User: The target is a polymerase beta nucleotidyltransferase domain-containing protein from Clostridium beijerinckii, and the binder is a nanobody, numbered sequentially along its chain.

Target: MMDKNLLIMNLKNMMIGLCPDEKFNGISLYLFGSSIKAISSFKDIDIILIYNKKYNNINSIINLRKNMIEYWRKECDIVLDIILLDTCEEREVKFIKKTKAEIIYSK

Starting nanobody: QVQLVESGGGLVQAGGSLRLSCAASGSFLGRDRAGWYRQAPGKQRELVATIFGNGITMYADSVKGRFTISRDNAKNTVYLQMNSLKPEDTAVYYCRHQYVRVIEDSEYWGQGTQVTVSS

A model of the two together, with the target as the first chain:
Amino acid sequence: MMDKNLLIMNLKNMMIGLCPDEKFNGISLYLFGSSIKAISSFKDIDIILIYNKKYNNINSIINLRKNMIEYWRKECDIVLDIILLDTCEEREVKFIKKTKAEIIYSK
Amino acid sequence: QVQLVESGGGLVQAGGSLRLSCAASGSFLGRDRAGWYRQAPGKQRELVATIFGNGITMYADSVKGRFTISRDNAKNTVYLQMNSLKPEDTAVYYCRHQYVRVIEDSEYWGQGTQVTVSS
């Protein structure tokens, strides 16, 4: 069973590698879902990527998500399930509060 | 290429119900997210409801308890059941679909369907 602290560290390292200082300002990544302890069953890891569309166009964010999936697939057998939400959409639905999502990375 | 066709809008009295449909056509390889947005005259487009690939649904606070989003994957169709309609629900409603694939990433919008709720 993968330790949650190790998972968080690996997710942070992935984001640092994929988000150079000059790109992707106004993004944050959160971990949610209750099944992390049962990783031996090959369950998905649930994350949400929040982006401010004032600083990021959607095509760049979709490409970042694709690179995250590819990065993670090369490094781990566990599937990464990434939900995209902009800051206006998050304000309307309050996904972070309702899922008690935990912040992993912010830039 | 994917085409989205909204239907089910119209004029309805306050307290009434409408069901919007959004059928996706063309080469449809997968669906990460689908949702409904609305735009009233002179206002910004806002998220109403969304359904994610894992089945999670989320609603704007203004429609929670009154609106229900659902999906029929066999028909490539997303629905919005709107109950207890209020005049402030009057808007053009837009369907949005989003996909993330190794070769093709895209989002698609419908042309919109008018919903008018009279008092």
């Amino acid at each position: 069973m993968m330790d949650k602290n190790l998972l968080i560290m690996n997710l942070k390292n992935m984001m640092i590698g994929l988000c150079p200082d000059e790109k992707f300002n106004g993004i944050s990544l959160y971990l949610f879902g209750s099944s992390i302890k049962a990783i031996s069953s090959f369950k998905d890891i649930d994350i949400i990527l929040i982006y401010n569309k004032k600083y990021n166009n959607i095509n760049s964010i979709i490409n970042l998500r694709k690179n995250m999936i590819e990065y993670w697939r090369k490094e781990c057998d566990i599937v990464l399930d990434i939900i995209l939400l902009d800051t206006c959409e998050e304000r309307e639905v309050k996904f972070i509060k309702k899922t008690k999502a935990e912040i992993i990375y912010s830039k | 290429q994917v085409q989205l066709v909204e239907s089910g809008g119209g004029l309805v009295q306050a307290g009434g119900s409408l069901r919007l449909s959004c059928a996706a056509s063309g080469s449809f390889l997968g669906r990460d997210r689908a949702g409904w947005y609305r735009q009233a005259p002179g206002k910004q487009r806002e998220l109403v409801a969304t359904i994610f690939g894992n089945g999670i649904t989320m609603y704007a606070d203004s429609v929670k308890g009154r609106f229900t989003i659902s999906r029929d994957n066999a028909k490539n169709t997303v629905y919005l059941q709107m109950n207890s309609l209020k005049p402030e629900d009057t808007a053009v409603y837009y369907c949005r679909h989003q996909y993330v694939r190794v070769i093709e990433d895209s989002e698609y919008w419908g042309q919109g369907t008018q919903v008018t709720v009279s008092s």

What is the site like?

Advisor: It includes a largely hydrophobic target strand from D81 to L85, helical residues such as I58, I62, R65, E89 and V93, and loop residue F32. All structures and binding outcomes here are computed, with none measured in a lab. The starting nanobody has no reliably predicted placement.

User: Does the variant with L29F, D32Y and T57I bind more tightly or more loosely than the start?

Advisor: Far more tightly, by prediction, and it becomes the working design. Yet neither F29 and Y32 in CDR1 nor I57 in CDR2 holds a steady target contact, so the contacts leave this shared gain unexplained.

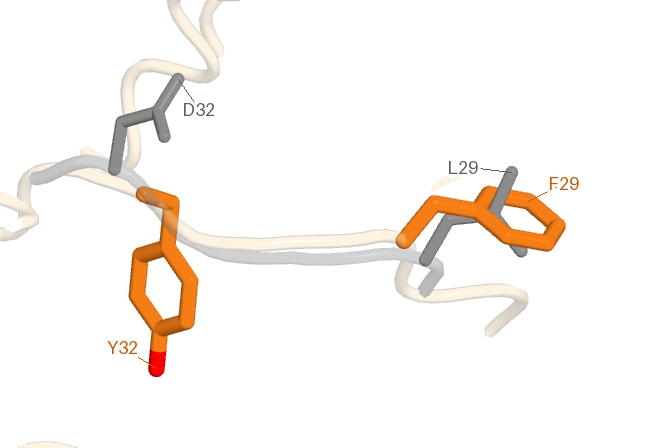
Binder substitutions D32Y and L29F, with old side chains gray and new ones orange; target residues, blue in the close-ups, are too distant to appear here. The close-ups each come from a single predicted structure, whose polar contacts are dashed; the text goes by what most predictions agree on, which may be fewer bonds.

User: Do M58Y, Y59V and Q98Y impair binding?

Advisor: Yes, predicted binding is severely impaired, and the placement becomes uncertain. In the working design, CDR2's M58 rests against target V93 and F95, Y59 makes a backbone hydrogen bond to target K98, and CDR3's Q98 grazes target I58. A rigid ring may fit poorly where flexible methionine sits, but no single substitution can be blamed.

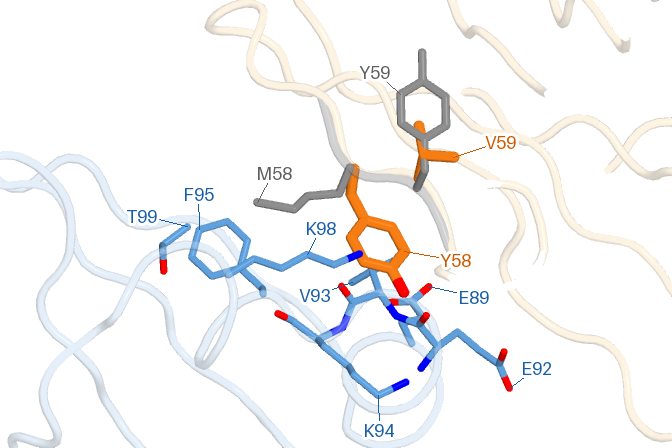
M58Y and Y59V near target V93, F95 and K98.

User: Characterise the outcome of F52R, I56L and Y59L.

Advisor: Greatly impaired binding is predicted, with no dependable pose. In CDR2, F52 ordinarily lies against target I83, L85 and F95, I56 meets target F32, and Y59 bonds to target K98. Putting charged arginine on that hydrophobic patch is one plausible cause.

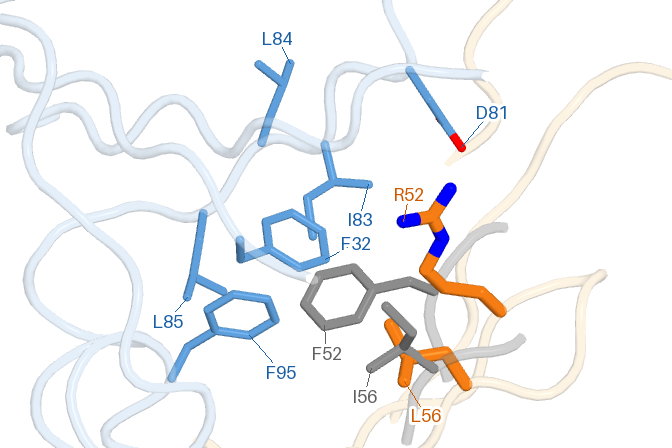
F52R and I56L near target F32, I83, L85 and F95.

User: After R33Y, R96N and D105W, how well does it bind?

Advisor: Probably far less well, and the model cannot settle on a pose. R33 in CDR1 and R96 in CDR3 each form a salt bridge with target E89, which neutral replacements cannot do. Binder D105 has no steady contact to lose, so the missing charges are the likelier cause.

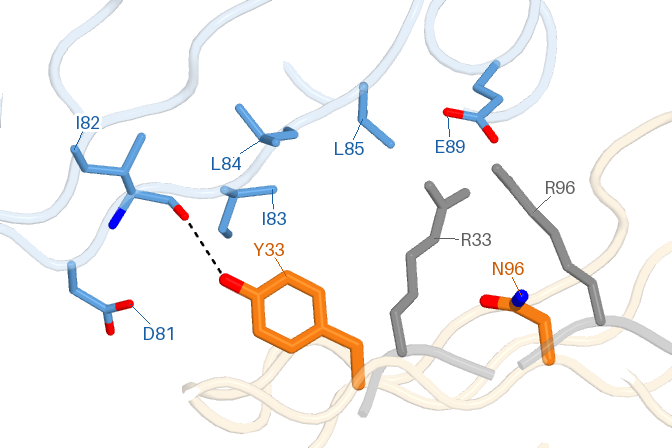
R33Y and R96N near target L84, L85 and E89.

User: Is binding tighter or looser with F52N, Y59G and V102R?

Advisor: Much looser in the prediction, without a clear placement. Asparagine is a small, polar substitute for the F52 ring against target I83, L85 and F95. Glycine may also loosen the backbone that bonds to target K98, while CDR3's V102 has no lasting contact to give up.

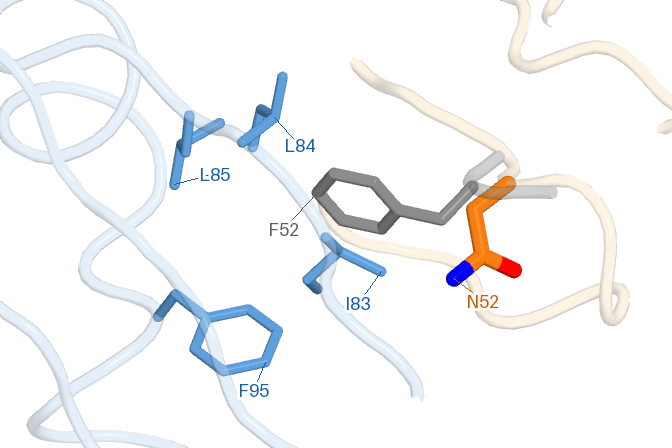
F52N near target I83, L85 and F95.

User: Does Q98R alone impair binding?

Advisor: Yes, heavily, according to the model, and the pose becomes unreliable. Binder Q98 only brushes target I58, so lost contact explains little. A longer, positive side chain may be hard to accommodate there.

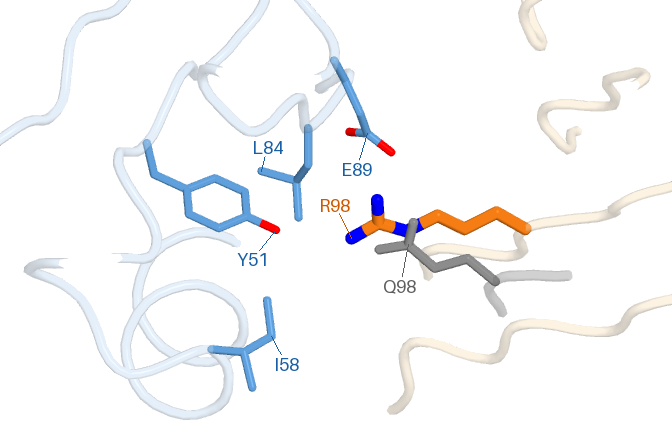
Q98R near target I58, L84 and E89.

User: How would you characterise R33K?

Advisor: As greatly impaired predicted binding, with no trustworthy placement. Lysine keeps the positive charge that R33 offers target E89, so charge alone seems insufficient. Arginine's longer reach and flat, hydrogen-bonding tip may matter.

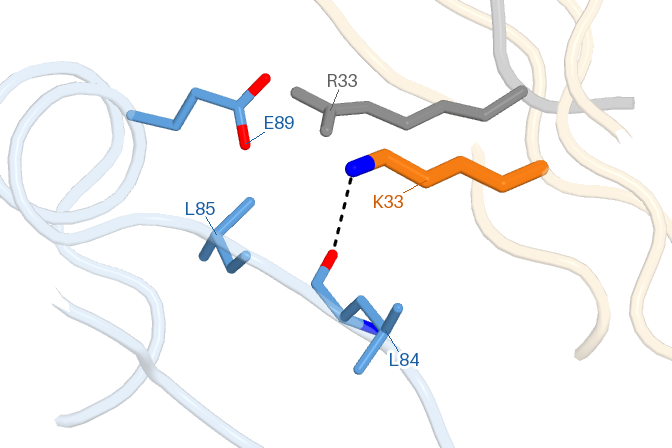
R33K near target L84, L85 and E89.

User: How well does it bind after R31L?

Advisor: Probably better, and this variant becomes the working design. Neither side chain at this CDR1 position steadily touches the target, but neighbouring Y32 now lies against target R65 and L84 and hydrogen-bonds to the L84 backbone. Meanwhile, binder F52 loses target L85 and F95, and binder Y59 loses its bond to target K98. The benefit seems indirect, perhaps through reseating CDR1.

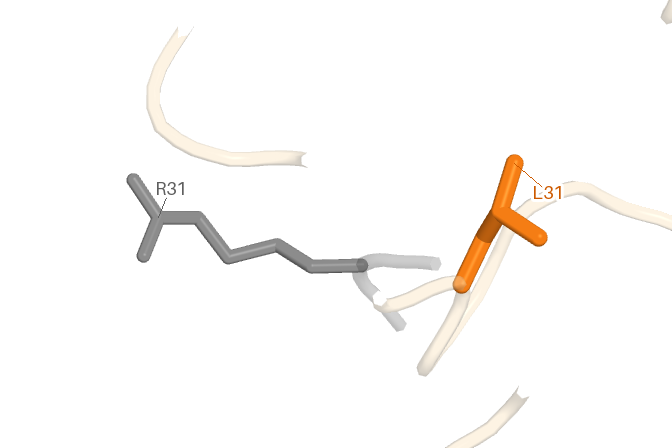
R31L, with no target residue near enough to draw.

User: Do R33L, I56L and R96Y make binding tighter or looser?

Advisor: Far looser, as modelled, and the pose is in doubt. The replacements for R33 and R96 cannot form salt bridges with target E89. Leucine also reshapes position 56, where isoleucine nestles against target F32 and I83, though its own effect is unknown.

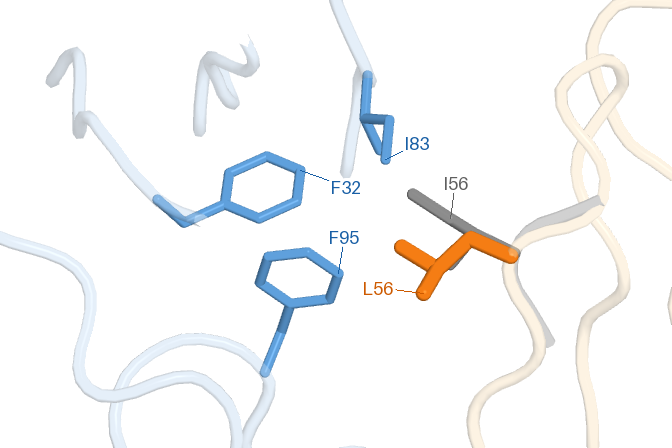
I56L near target F32, I83 and F95.

User: Do R33Q, V100I and S106K impair binding?

Advisor: Yes, predicted binding drops, though a pose survives. Q33 gives up the bridge to target E89 and merely skims target L84 and L85. In CDR3, I100 loses valine's contact with target I62, and K106 loses serine's hydrogen bond to target N59. Binder Y32 also leaves target L84, and gains elsewhere, including framework Y37 against target E89, apparently fail to compensate.

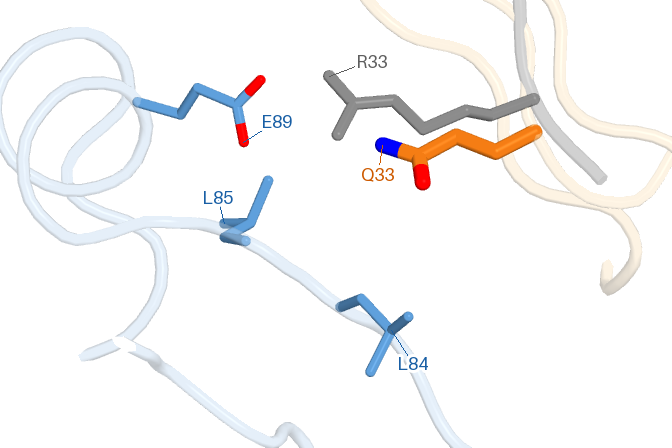
R33Q near target L84, L85 and E89.

User: Characterise the outcome of D105I.

Advisor: Essentially unchanged binding is predicted, so the working design stays. Isoleucine reaches target I62, where this CDR3 aspartate has no steady partner. Other contacts appear too, but binder Y32 stops resting on target R65 and L84, and binder S106 loses its bond to target N59. Gains and losses seem to cancel.

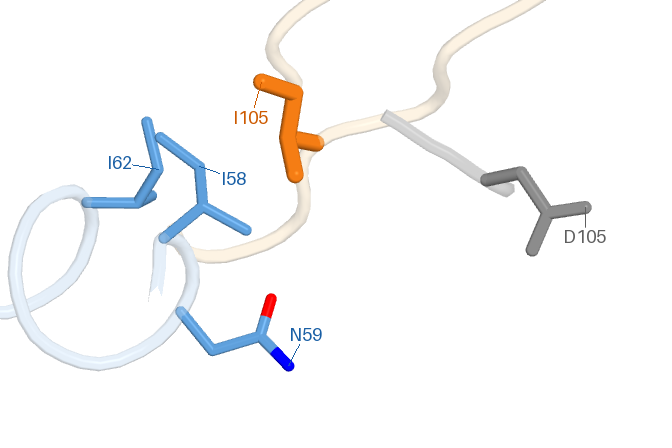
D105I near target I58, N59 and I62.

User: After Y32W, how well does it bind?

Advisor: Probably less well. Tryptophan still lies against target L84 but loses tyrosine's contact with target R65 and its hydrogen bond to the L84 backbone. The smaller, hydroxyl-bearing ring appears to suit this spot better.

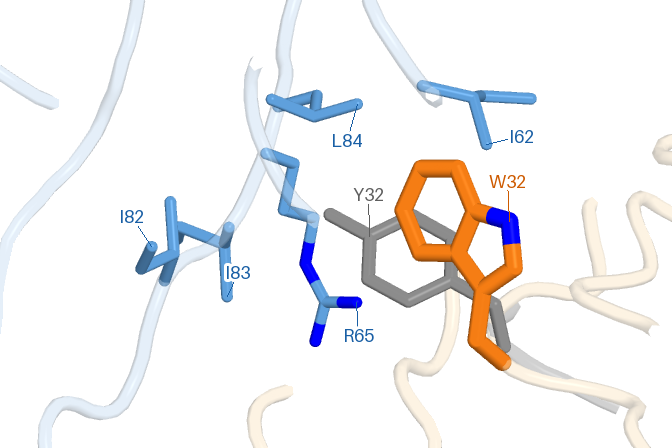
Y32W near target I62, R65 and L84.

User: Is N54S tighter or looser?

Advisor: Looser, by prediction. N54 in CDR2 sits against target D81 and hydrogen-bonds to it, whereas serine hardly reaches it, presumably being too short. A new bond from binder R33 to the backbone of target L84 does not offset that.

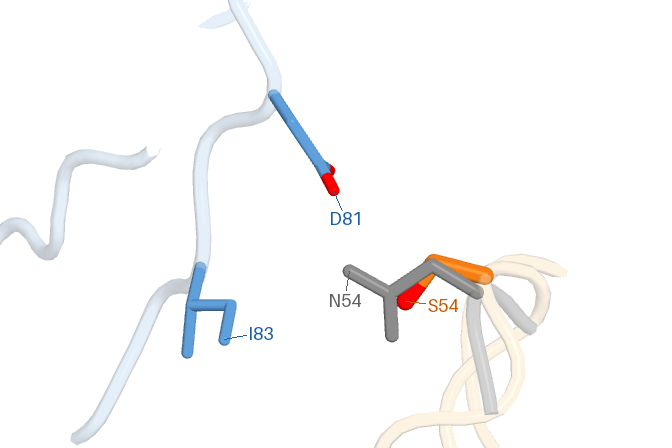
N54S near target D81 and I83.

User: Do R33K, N54D and Y59K impair binding?

Advisor: Yes, the computed loss is large, and no firm pose emerges. R33K is already damaging alone in an earlier design, and D54 would bring a negative charge toward target D81 in place of a hydrogen-bond donor. Binder Y59 by now only grazes target E92, V93 and K98.

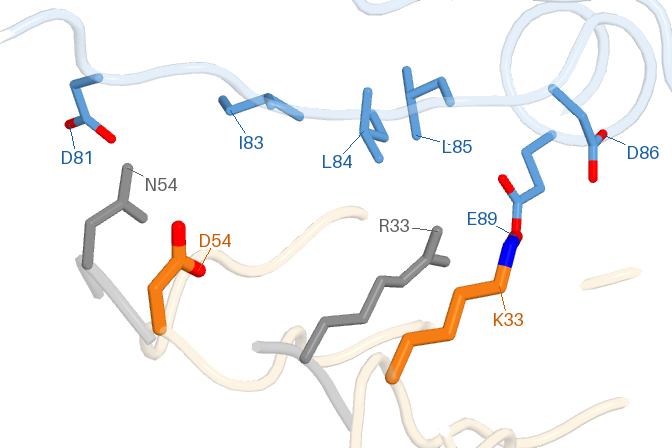
R33K and N54D near target D81, L84 and E89.

User: How would you characterise F28T, I103G and E107D?

Advisor: Improved binding is predicted, and this variant becomes the working design. Position 28 in CDR1 and position 103 in CDR3 lack steady contacts before and after, while D107 in CDR3 gains one with target I58. That contact, or altered loop shapes, could help, but the credit cannot be divided.

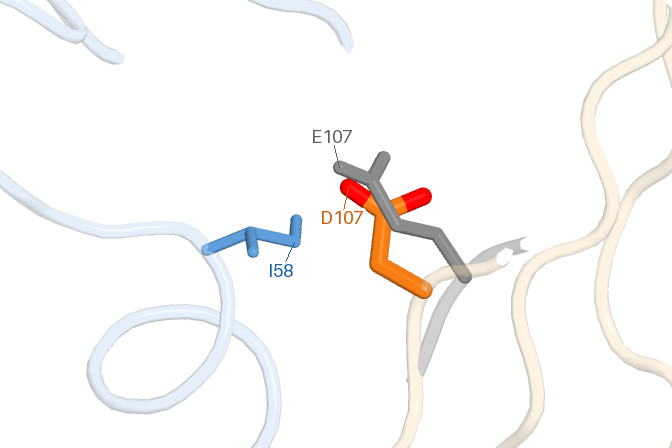
E107D near target I58.

User: How well does it bind after Q98E, V100I and E104S?

Advisor: Probably less well. In CDR3, I100 sits more fully against target I62 and R65 than valine does, and S104 gains a faint touch on target N59. However, E98 puts a negative charge near target E89, where glutamine just brushes target I58, and repulsion may outweigh those gains.

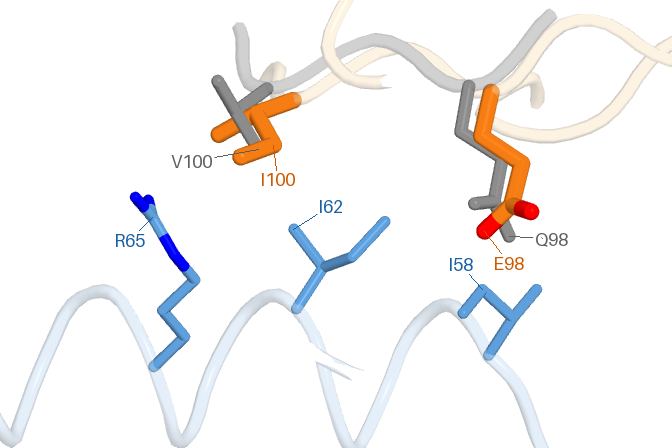
V100I and Q98E near target I58, I62 and R65.

User: Is binding tighter or looser with F52W, N54A and S106R?

Advisor: Much looser in the model, with an unresolved placement. Alanine cannot make N54's hydrogen bond to target D81, arginine may disrupt S106's bond to target N59, and tryptophan may crowd F52's place against target I83. Any of these could contribute.

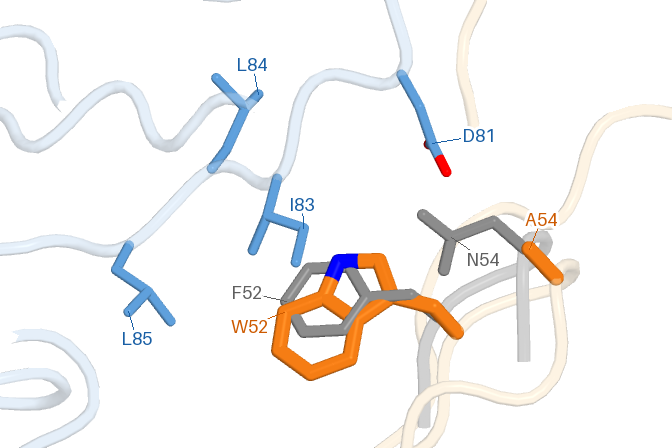
F52W and N54A near target D81, I83 and L85.

User: Do I56F, Y59I and R96D impair binding?

Advisor: Yes, sharply, by prediction, leaving no convincing pose. R96D reverses the charge facing target E89, a likely source of repulsion. Phenylalanine may also be too bulky for I56's place against target F32 and I83, while binder Y59 has only glancing contacts to lose.

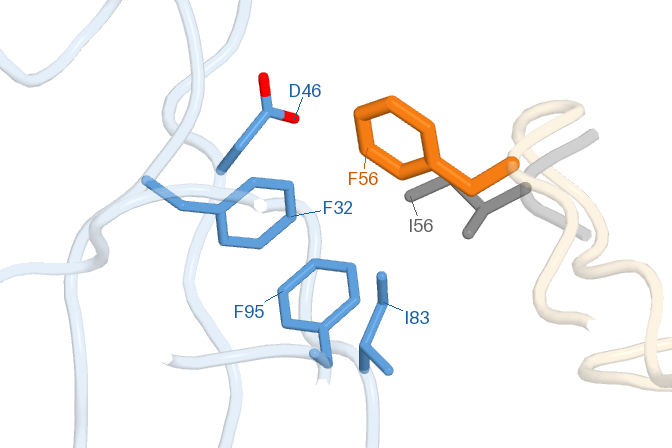
I56F near target F32, I83 and F95.

User: Which design is best overall?

Advisor: The one carrying F28T, L29F, R31L, D32Y, T57I, I103G and E107D. It has a confidently modelled interface and is predicted to bind far better than the start.

Its sequence: QVQLVESGGGLVQAGGSLRLSCAASGSTFGLYRAGWYRQAPGKQRELVATIFGNGIIMYADSVKGRFTISRDNAKNTVYLQMNSLKPEDTAVYYCRHQYVRVGEDSDYWGQGTQVTVSS

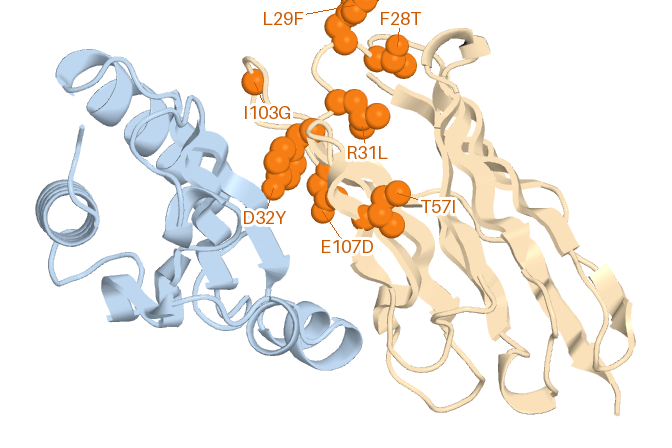
The final complex, with the target pale blue, the binder pale orange and side chains that differ from the start as orange spheres.

User: What does this target want from a binder?

Advisor: The predictions favor arginines at binder positions 33 and 96 facing target E89. Along the target strand, they favor tyrosine at binder 32 for L84 and nearby R65, and asparagine at binder 54 for D81. Hydrophobic binder residues F52, I56 and M58 cover target F32, I83, L85, V93 and F95, while binder S106 and D107 meet target N59 and I58. The framework contributes too, with Y37 bonding to target E89, L47 resting on target V93, and D61 forming salt bridges with target K94 and K98.

Single substitutions argue against lysine at binder 33, tryptophan at 32, serine at 54 and arginine at 98. Evidence for keeping binder 52, 56, 58 and 96 comes only from combined changes, as does the case against acidic side chains near target D81 or E89. Loop positions without contacts still deserve exploring, since R31L improves predicted binding without itself holding the target.